# Mutating a nanobody against a Desulfobacterales protein

The target is the pyridoxamine 5'-phosphate oxidase putative domain-containing protein from Desulfobacterales.

Target sequence: MAVIPDIALDILAEPKSVKMVGTVNNEGVPNVVIISTISVLTPEKIAFADICLGKTKANLKQNGKLTITVIGSEKKAYQIKCKFIHFDKKTPIFGLWHEPIYQKTMMRLKAVAIANVIEVTEAGLDL

Starting nanobody (VHH), numbered sequentially along the chain: DVQLQASGGGSVQAGGSLRLSCVASQNINSFFWMGWYRQVPGSQRERVALIFTGGTSYAGSVEGRFTISRDNAKNSIYLQMNNLKPEDSAVYYCRANSFGSYWGQGTQVTVSS

Computed backbone of the complex, before any changes:
């Protein structure tokens, strides 16, 4: 199990960072969406909100595979390979997230997706 | 908007101790984690210590000498810095993270040999 390095923690915390979640179904069809709620719970564990996940949620239920890509303001990017654990609805984590998300979005939190970090790589943005 | 006020810096001889404080303008239970960073002029800010629901994390250079703690009633986190060395001299910043990141203004720590 890997940990998120400090520079990637900082990029994930930037208000303007672009955060994407890639998933795949069992037929190998990829899906990539922007998910601005991606947050670090611990250096080994990532979470994001399920408000309107759609295909991302369906794919995670099929195989639990996901990769997060985050791009910061200085053109630094990281790929964070994760293994999905579960959608949390009834533990203290859901309660902790519900109020901040509602205050920011005015939308109801359905669940919190929880994933373990497997591998972190720098995603070289030599454009 | 979240305000973080860091204090407790100062000058101390090597081997001495200091305790930094950071007071948040809102309930710190609303943050996923908080922490301390430091910066020497000409260098990037570096992580010193983080505190999150399930534990703490320290930079290797301060482990065993520094202790991060929180007091929810005072909306504060602290950094107890023991056995200070000249290389610990820096501006220390507190940070709070939820769906965004917030920084304090910093407090200067100067350790003389």
């Amino acid at each position: 199990m890997a940990v998120i390095p400090d520079i990637a923690l900082d990029i994930l915390a930037e208000p303007k960072s672009v955060k994407m979640v890639g998933t795949v179904n069992n037929e190998g069809v990829p899906n990539v969406v922007i998910i601005s709620t991606i947050s670090v719970l611990t250096p080994e564990k990532i979470a994001f909100a399920d408000i309107c996940l759609g295909k991302t949620k369906a794919n995670l239920k099929q195989n639990g595979k996901l990769t997060i890509t985050v791009i910061g303001s200085e053109k630094k990017a990281y790929q964070i390979k994760c293994k999905f654990i579960h959608f949390d609805k009834k533990t203290p984590i859901f309660g902790l997230w519900h109020e901040p998300i509602y205050q920011k979005t005015m939308m109801r939190l359905k669940a919190v997706a929880i994933a373990n970090v497997i591998e972190v790589t720098e995603a070289g943005l030599d454009l | 908007d979240v305000q973080l006020q860091a204090s407790g810096g100062g000058s101390v001889q090597a081997g001495g101790s200091l305790r930094l404080s950071c007071v948040a303008s809102q309930n710190i239970n609303s943050f996923f984690w908080m922490g301390w960073y430091r910066q020497v002029p000409g260098s990037q800010r570096e992580r010193v210590a983080l505190i999150f629901t399930g534990g703490t994390s320290y930079a290797g250079s301060v482990e065993g000498r520094f202790t991060i703690s929180r007091d929810n009633a005072k909306n504060s986190i602290y950094l107890q810095m023991n056995n200070l060395k000249p290389e610990d001299s820096a501006v220390y910043y507190c940070r709070a993270n939820s769906f965004g990141s917030y920084w304090g203004q910093g407090t200067q720590v100067t350790v003389s040999s």

Every structure and outcome here reflects a computed view of the interface, not a laboratory measurement.

## Step 1: F32L

Q: Is F32L worth making in the binder?

A: Not for binding; no change is expected, and the starting design remains the current lead. In CDR1, F32 rests against target S39 and W97, while leucine meets target I93 instead. One greasy contact may be making up for the loss of another.

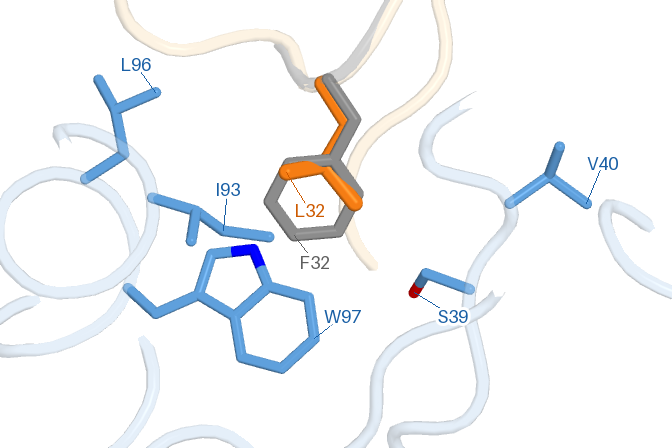
F32L is shown with the old side chain in gray, the new one in orange, and target S39, V40, I93, L96 and W97 in blue. In every panel, a dashed line is a polar contact in that particular model; the text follows the consensus of the predictions, so the two can differ.

## Step 2: S101T

Q: How does S101T change predicted affinity for the target?

A: It probably leaves it unchanged, so serine stays. S101 in CDR3 lies against target A13, which threonine only grazes. The added methyl group appears to find nothing useful to cover.

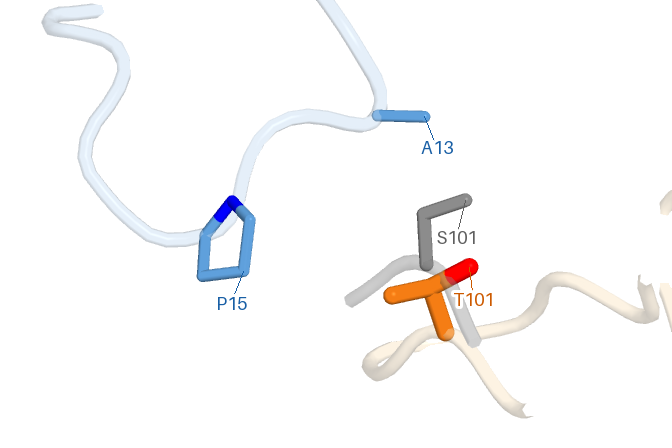
S101T is shown beside target A13 and P15.

## Step 3: R95D

Q: Up, down or flat: predicted binding after R95D?

A: Down, and the mutation is dropped. R95 in CDR3 forms a salt bridge with D10 on a target helix. With aspartate, the binder cannot be placed reliably. A likely reason is that reversing the charge turns an attraction into a repulsion between acidic side chains.

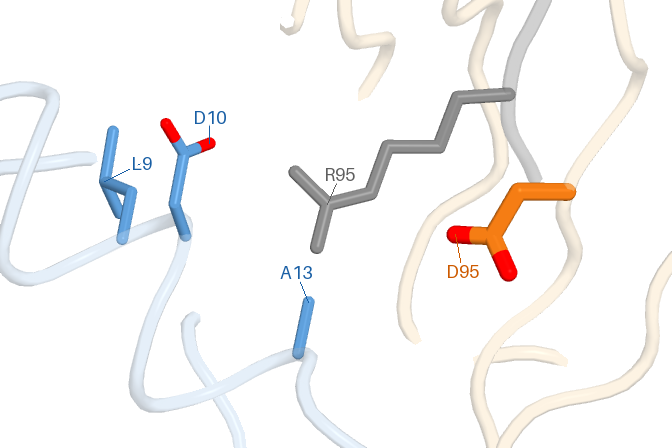
R95D is shown with target L9, D10 and A13.

## Step 4: T53I

Q: With T53I, is the binder predicted to become less sticky toward the target?

A: No, it is predicted to become far stickier, and this design becomes the current lead. T53 in CDR2 has no consistent partner, whereas isoleucine settles against target L41 and P92. Binder F32 also picks up target L96, and binder W33 picks up target L9, although framework Y37 loses its hydrogen bond to target D10.

Isoleucine keeps threonine's branched shape but replaces the hydroxyl with hydrocarbon. That plausibly suits this nonpolar patch, where a buried hydroxyl would give up water for little return.

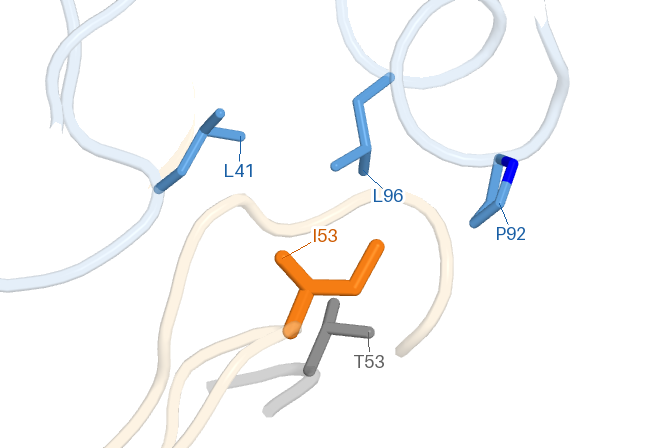
T53I is shown with target L41, P92 and L96.

## Step 5: W33D and F99Y

Q: Is it correct to say that the variant with W33D and F99Y outperforms the current lead in predicted binding?

A: No, it underperforms by a wide margin, and neither mutation is kept. W33 in CDR1 contacts target L9, and F99 in CDR3 nestles among target T37, W97, P100 and I101. The variant has no trustworthy modelled position. Both mutations bring polar groups to largely nonpolar surfaces, so either or both could be responsible.

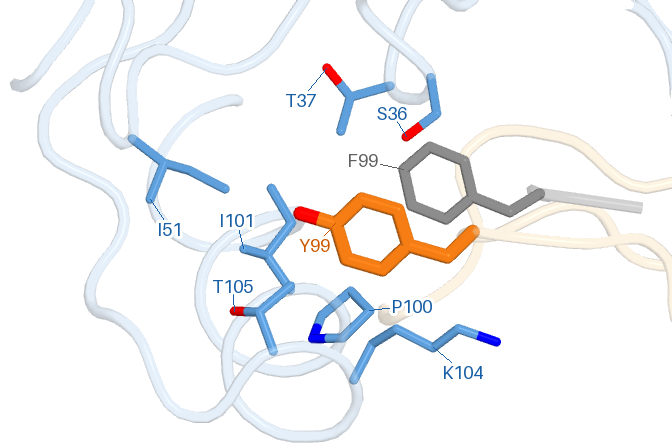
F99Y is shown amid target residues including T37, P100, I101 and K104.

## Step 6: F99P and G100A

Q: True or false: relative to the current lead, F99P with G100A is expected to favor binding.

A: False; the pair is predicted to disfavor it strongly and is discarded. Before the change, binder F99 fills the patch around target W97 and P100, and binder G100 skims target A13 and P15. Afterward, the binder's placement is uncertain. Proline removes the aromatic ring, and both mutations restrict the CDR3 backbone, so lost contact and altered loop shape are both plausible causes.

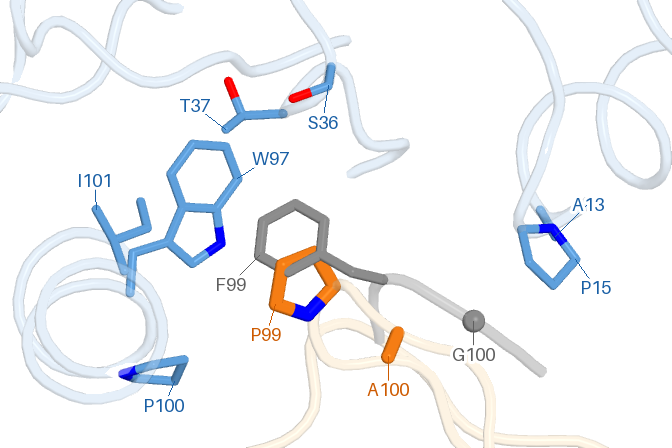
F99P and G100A are shown with target residues including A13, P15, T37, W97 and P100.

## Step 7: S98L

Q: Is S98L a worthwhile change to the binder?

A: Probably not; binding is predicted to fall, so serine stays. S98 in CDR3 makes no lasting contact. Leucine reaches target P100, but binder F32 loses target L96. The extra bulk may gain its contact at the expense of the fit nearby.

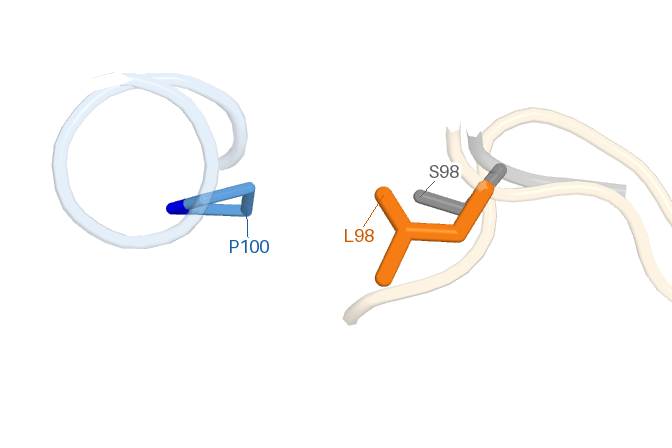
S98L is shown next to target P100.

## Step 8: S57G

Q: What does S57G do to predicted affinity?

A: It probably lowers it sharply, and the current lead stands. S57 in CDR2 only brushes target P43, yet the glycine variant has no dependable docking arrangement. So faint a contact does not explain the loss. Glycine may loosen the backbone that supports CDR2.

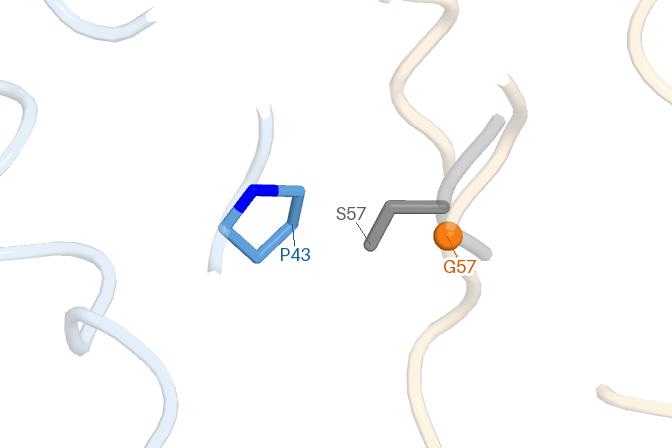
S57G is shown next to target P43.

## Step 9: G100E

Q: Does predicted binding go up, go down or stay flat after G100E?

A: It goes down, so glycine stays. G100 in CDR3 lightly touches target A13 and P15, while glutamate finds no regular partner. Target L41 also trades its contact with binder F52 for one with binder F32. The loop may need glycine's small size or backbone freedom, and the new charge has no evident use.

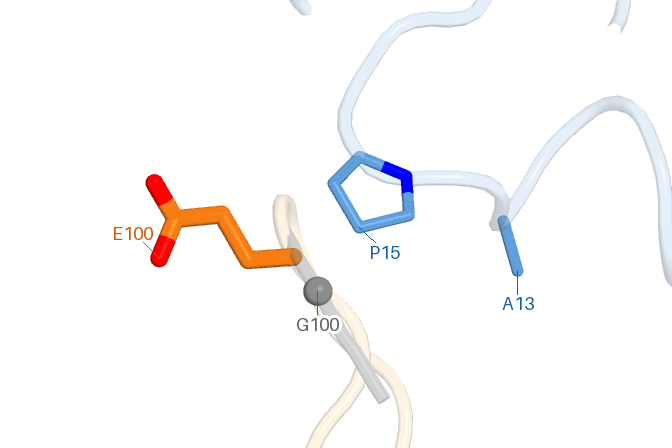
G100E is shown with target A13 and P15.

## Step 10: G54L and N97H

Q: With G54L and N97H, is the binder expected to grip the target less tightly?

A: No, a tighter grip is predicted, and both mutations enter the current lead. G54 in CDR2 only skirts target L41 and T42, whereas leucine leans on L41 and forms a backbone-to-backbone hydrogen bond with it. In CDR3, N97 has glancing contact with target A13 and S39, while histidine sits against A13.

Elsewhere, binder F32 gains target P100, binder W33 gains target A13, and binder Y37 recovers its hydrogen bond to target D10. The larger side chains seem to fill gaps, but neither mutation can be credited alone.

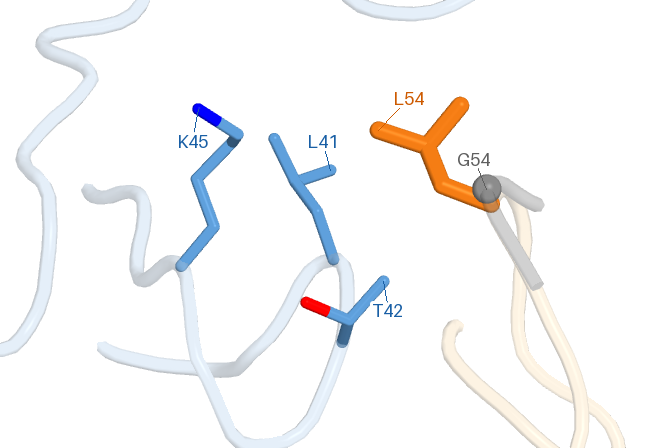
G54L is shown with target L41, T42 and K45.

## Step 11: S98F

Q: Is it fair to say that S98F beats the current lead in predicted binding?

A: No, it falls short and is not kept. Phenylalanine turns this CDR3 position's marginal contact with target P100 into a full one, and binder N29 reaches target L96. However, binder F32 loses target P100, and binder I53 loses target L96. As with S98L, a large hydrophobic residue here appears to displace more useful contacts.

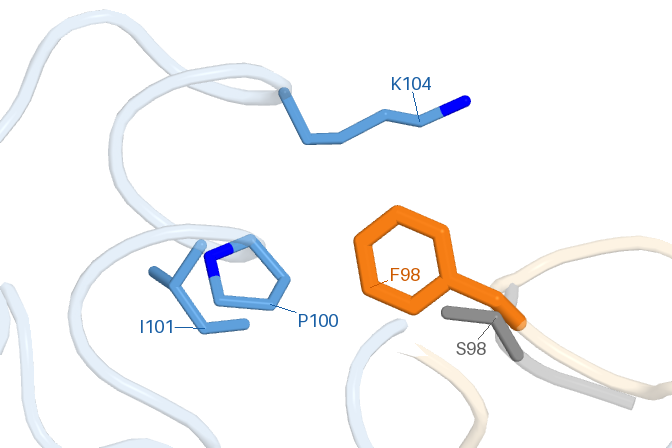
S98F is shown with target P100, I101 and K104.

## Step 12: M34A

Q: True or false: M34A is predicted to favor binding relative to the current lead.

A: True, and it is carried forward. Neither methionine nor alanine at this CDR1 position holds a contact with the target. Elsewhere, binder I53 gains a backbone-to-backbone hydrogen bond with target L41 and binder F99 regains target W97, while binder F32 loses target P100. This position usually faces a nanobody's core, so a smaller side chain may let the loops settle differently.

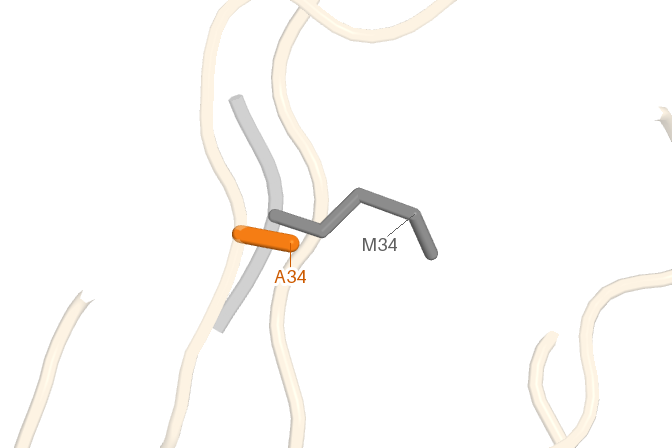
M34A is shown with no target residue near enough to draw.

## Step 13: F52M

Q: Would F52M be worth adopting?

A: Probably not; a large fall in binding is predicted, and phenylalanine stays. F52 in CDR2 spans target L9, V40, L41, T42 and P43. Methionine keeps V40, T42 and P43 but gives up both leucines. Binder F32 also loses target L96 and binder F99 loses target W97, though binder L54 gains target I93. Hydrophobic character alone seems insufficient, since a flexible chain covers less of this surface than the broad, rigid ring.

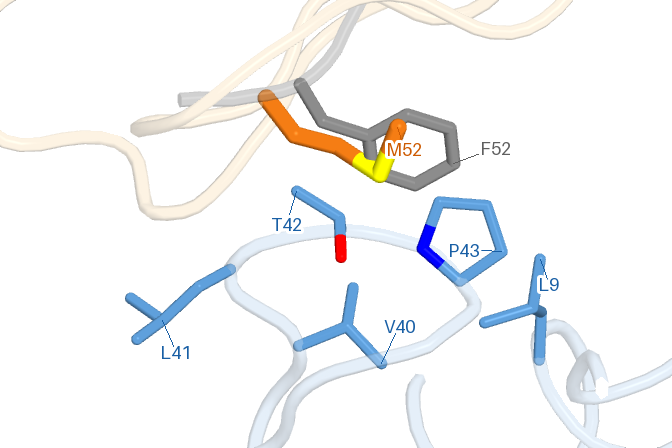
F52M is shown with target L9, V40, L41, T42 and P43.

## Step 14: T56I

Q: How does T56I affect modelled affinity?

A: It probably raises it, and the mutation joins the current lead. Neither residue at this CDR2 position engages the target consistently, but binder H97 gains a hydrogen bond to target S39. The benefit is presumably indirect, and the contacts do not show how it passes from one loop to another.

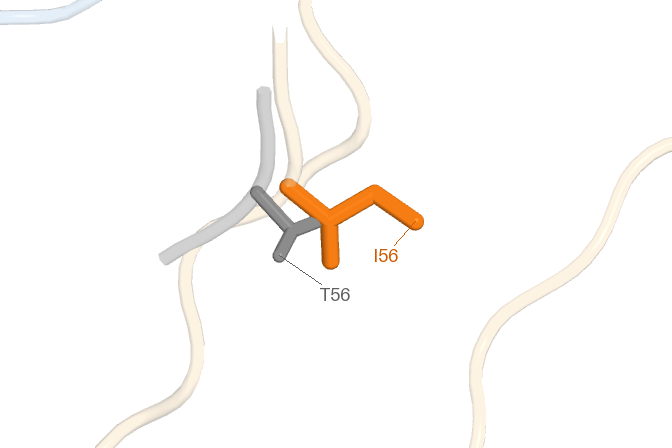
T56I is shown with no target residue within drawing range.

## Step 15: R95K

Q: Up, down or flat: expected binding after R95K?

A: Down, so arginine stays in CDR3. Lysine preserves the salt bridge with target D10, and binder S101 even adds a hydrogen bond to the backbone of target A13. These contacts do not account for the decline. Arginine's flat guanidinium group may pair with the carboxylate better than lysine's amine does.

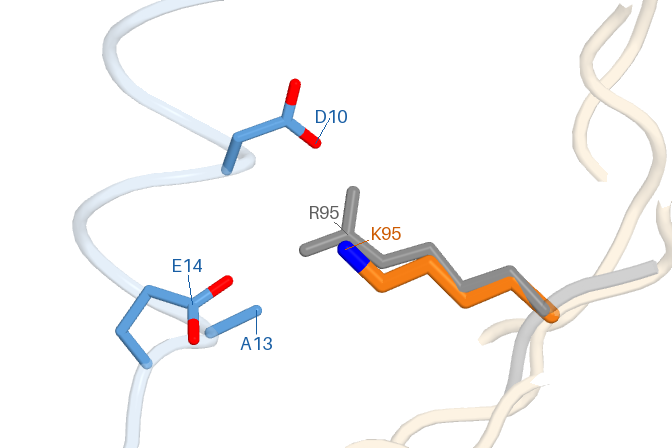
R95K is shown with target D10, A13 and E14.

## Step 16: H97L

Q: Does H97L make the binder less sticky in the prediction?

A: Yes, it is predicted to be far less sticky, and histidine stays. Both residues at this CDR3 position rest on target A13, but only histidine can hydrogen-bond through its side chain to target S39. Losing that bond is a likely cause, though the ring's shape may also matter.

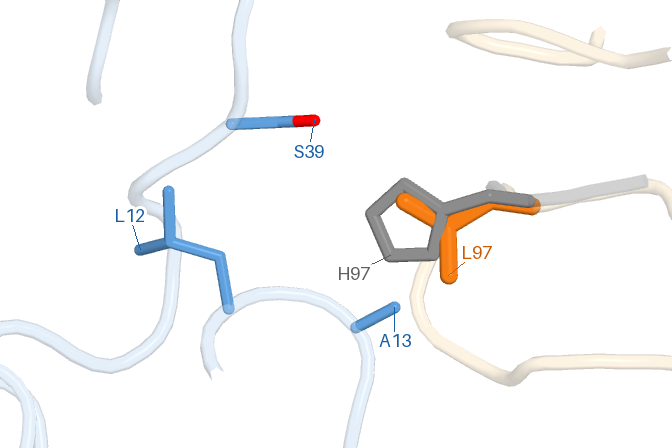
H97L is shown with target L12, A13 and S39.

## Step 17: L54M

Q: Is it accurate to say that L54M outperforms the current lead in computed binding?

A: No, the two are on par, and leucine is retained. Either residue at this CDR2 position lies against target L41 and K45 and makes the backbone hydrogen bond with L41. Methionine is similar in size and greasiness, which apparently suffices here.

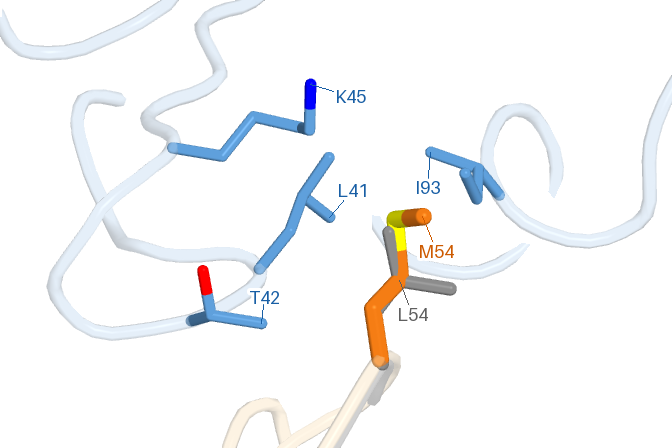
L54M is shown with target L41, T42, K45 and I93.

## Step 18: L54F and H97F

Q: True or false: L54F with H97F is predicted to favor binding over the current lead.

A: False; predicted binding is much weaker, and both are dropped. Binder F54 keeps the contact and backbone bond with target L41 but exchanges target K45 for T42 and I93. Binder F97 still meets target A13 but cannot hydrogen-bond to target S39. Meanwhile, binder F52 gains target L41 and binder I53 loses target W97. The missing hydrogen bond echoes H97L, although the share due to L54F is unknown.

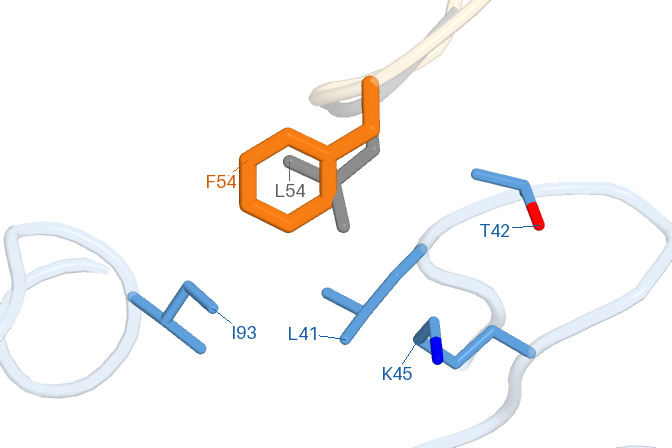
L54F is shown with target L41, T42, K45 and I93.

## Step 19: I53D and L54G

Q: Are I53D and L54G worth making together?

A: Probably not; binding is predicted to fall steeply, and neither is kept. In CDR2, I53 contacts target L41, L96 and W97, L54 contacts target L41 and K45, and both form backbone hydrogen bonds with L41. Aspartate merely grazes target P92, and glycine holds on to nothing.

The binder shifts, gaining hydrogen bonds from its W33 to the backbone of target V40 and from its S98 backbone to target S39. Binder W33, Y37 and F52 lose their contacts with target A13, D10 and L9, respectively. Adding charge while removing hydrocarbon probably unseats CDR2 from its nonpolar patch.

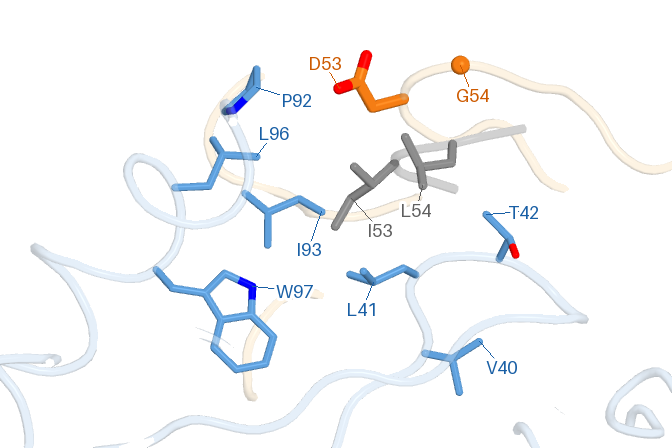
I53D and L54G are shown with target residues including V40, L41, P92, L96 and W97.

## The resulting design

The best design is the one from step 14, carrying M34A, T53I, G54L, T56I and N97H. It is predicted to bind far better than the start, and its interface is modelled with confidence.

Final sequence: DVQLQASGGGSVQAGGSLRLSCVASQNINSFFWAGWYRQVPGSQRERVALIFILGISYAGSVEGRFTISRDNAKNSIYLQMNNLKPEDSAVYYCRAHSFGSYWGQGTQVTVSS

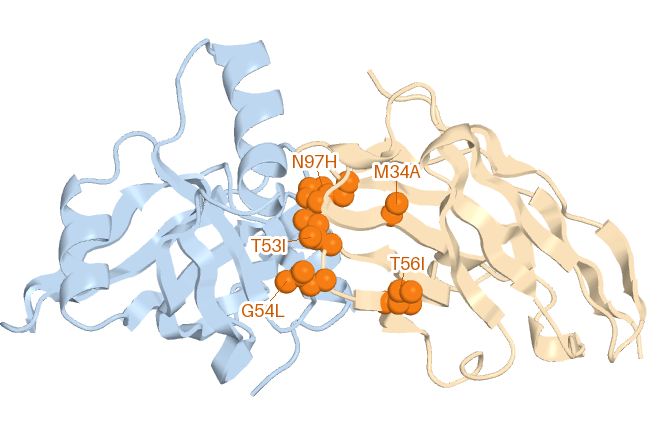
The whole complex is shown with the target in pale blue, the binder in pale orange, and side chains that differ from the start as orange spheres.

## What this target wants from a binder

The predictions favor a hydrophobic CDR2 against the target strand around L41. That means an aromatic ring at binder 52, isoleucine at 53 reaching toward target L96 and W97, and leucine or methionine at 54, with the backbones of 53 and 54 hydrogen-bonded to target L41. Binder F32 and F99 extend the nonpolar cover around target W97, and leucine is tolerated at 32 in the starting design.

They also favor specific polar partners: binder R95 and Y37 for target D10, framework R47 for a salt bridge with target D6, and binder H97 for target S39. Binder H97 and W33 also cover target A13. Alanine at binder 34 and isoleucine at 56 appear to help indirectly.

On the binder, the predictions argue against aspartate or lysine at 95, leucine at 97, methionine at 52, bulky hydrophobic residues at 98, glycine at 57 and glutamate at 100. Acidic residues at 33 or 53, phenylalanine at 97 and replacements for F99 also look unfavorable, though each is seen only alongside another mutation.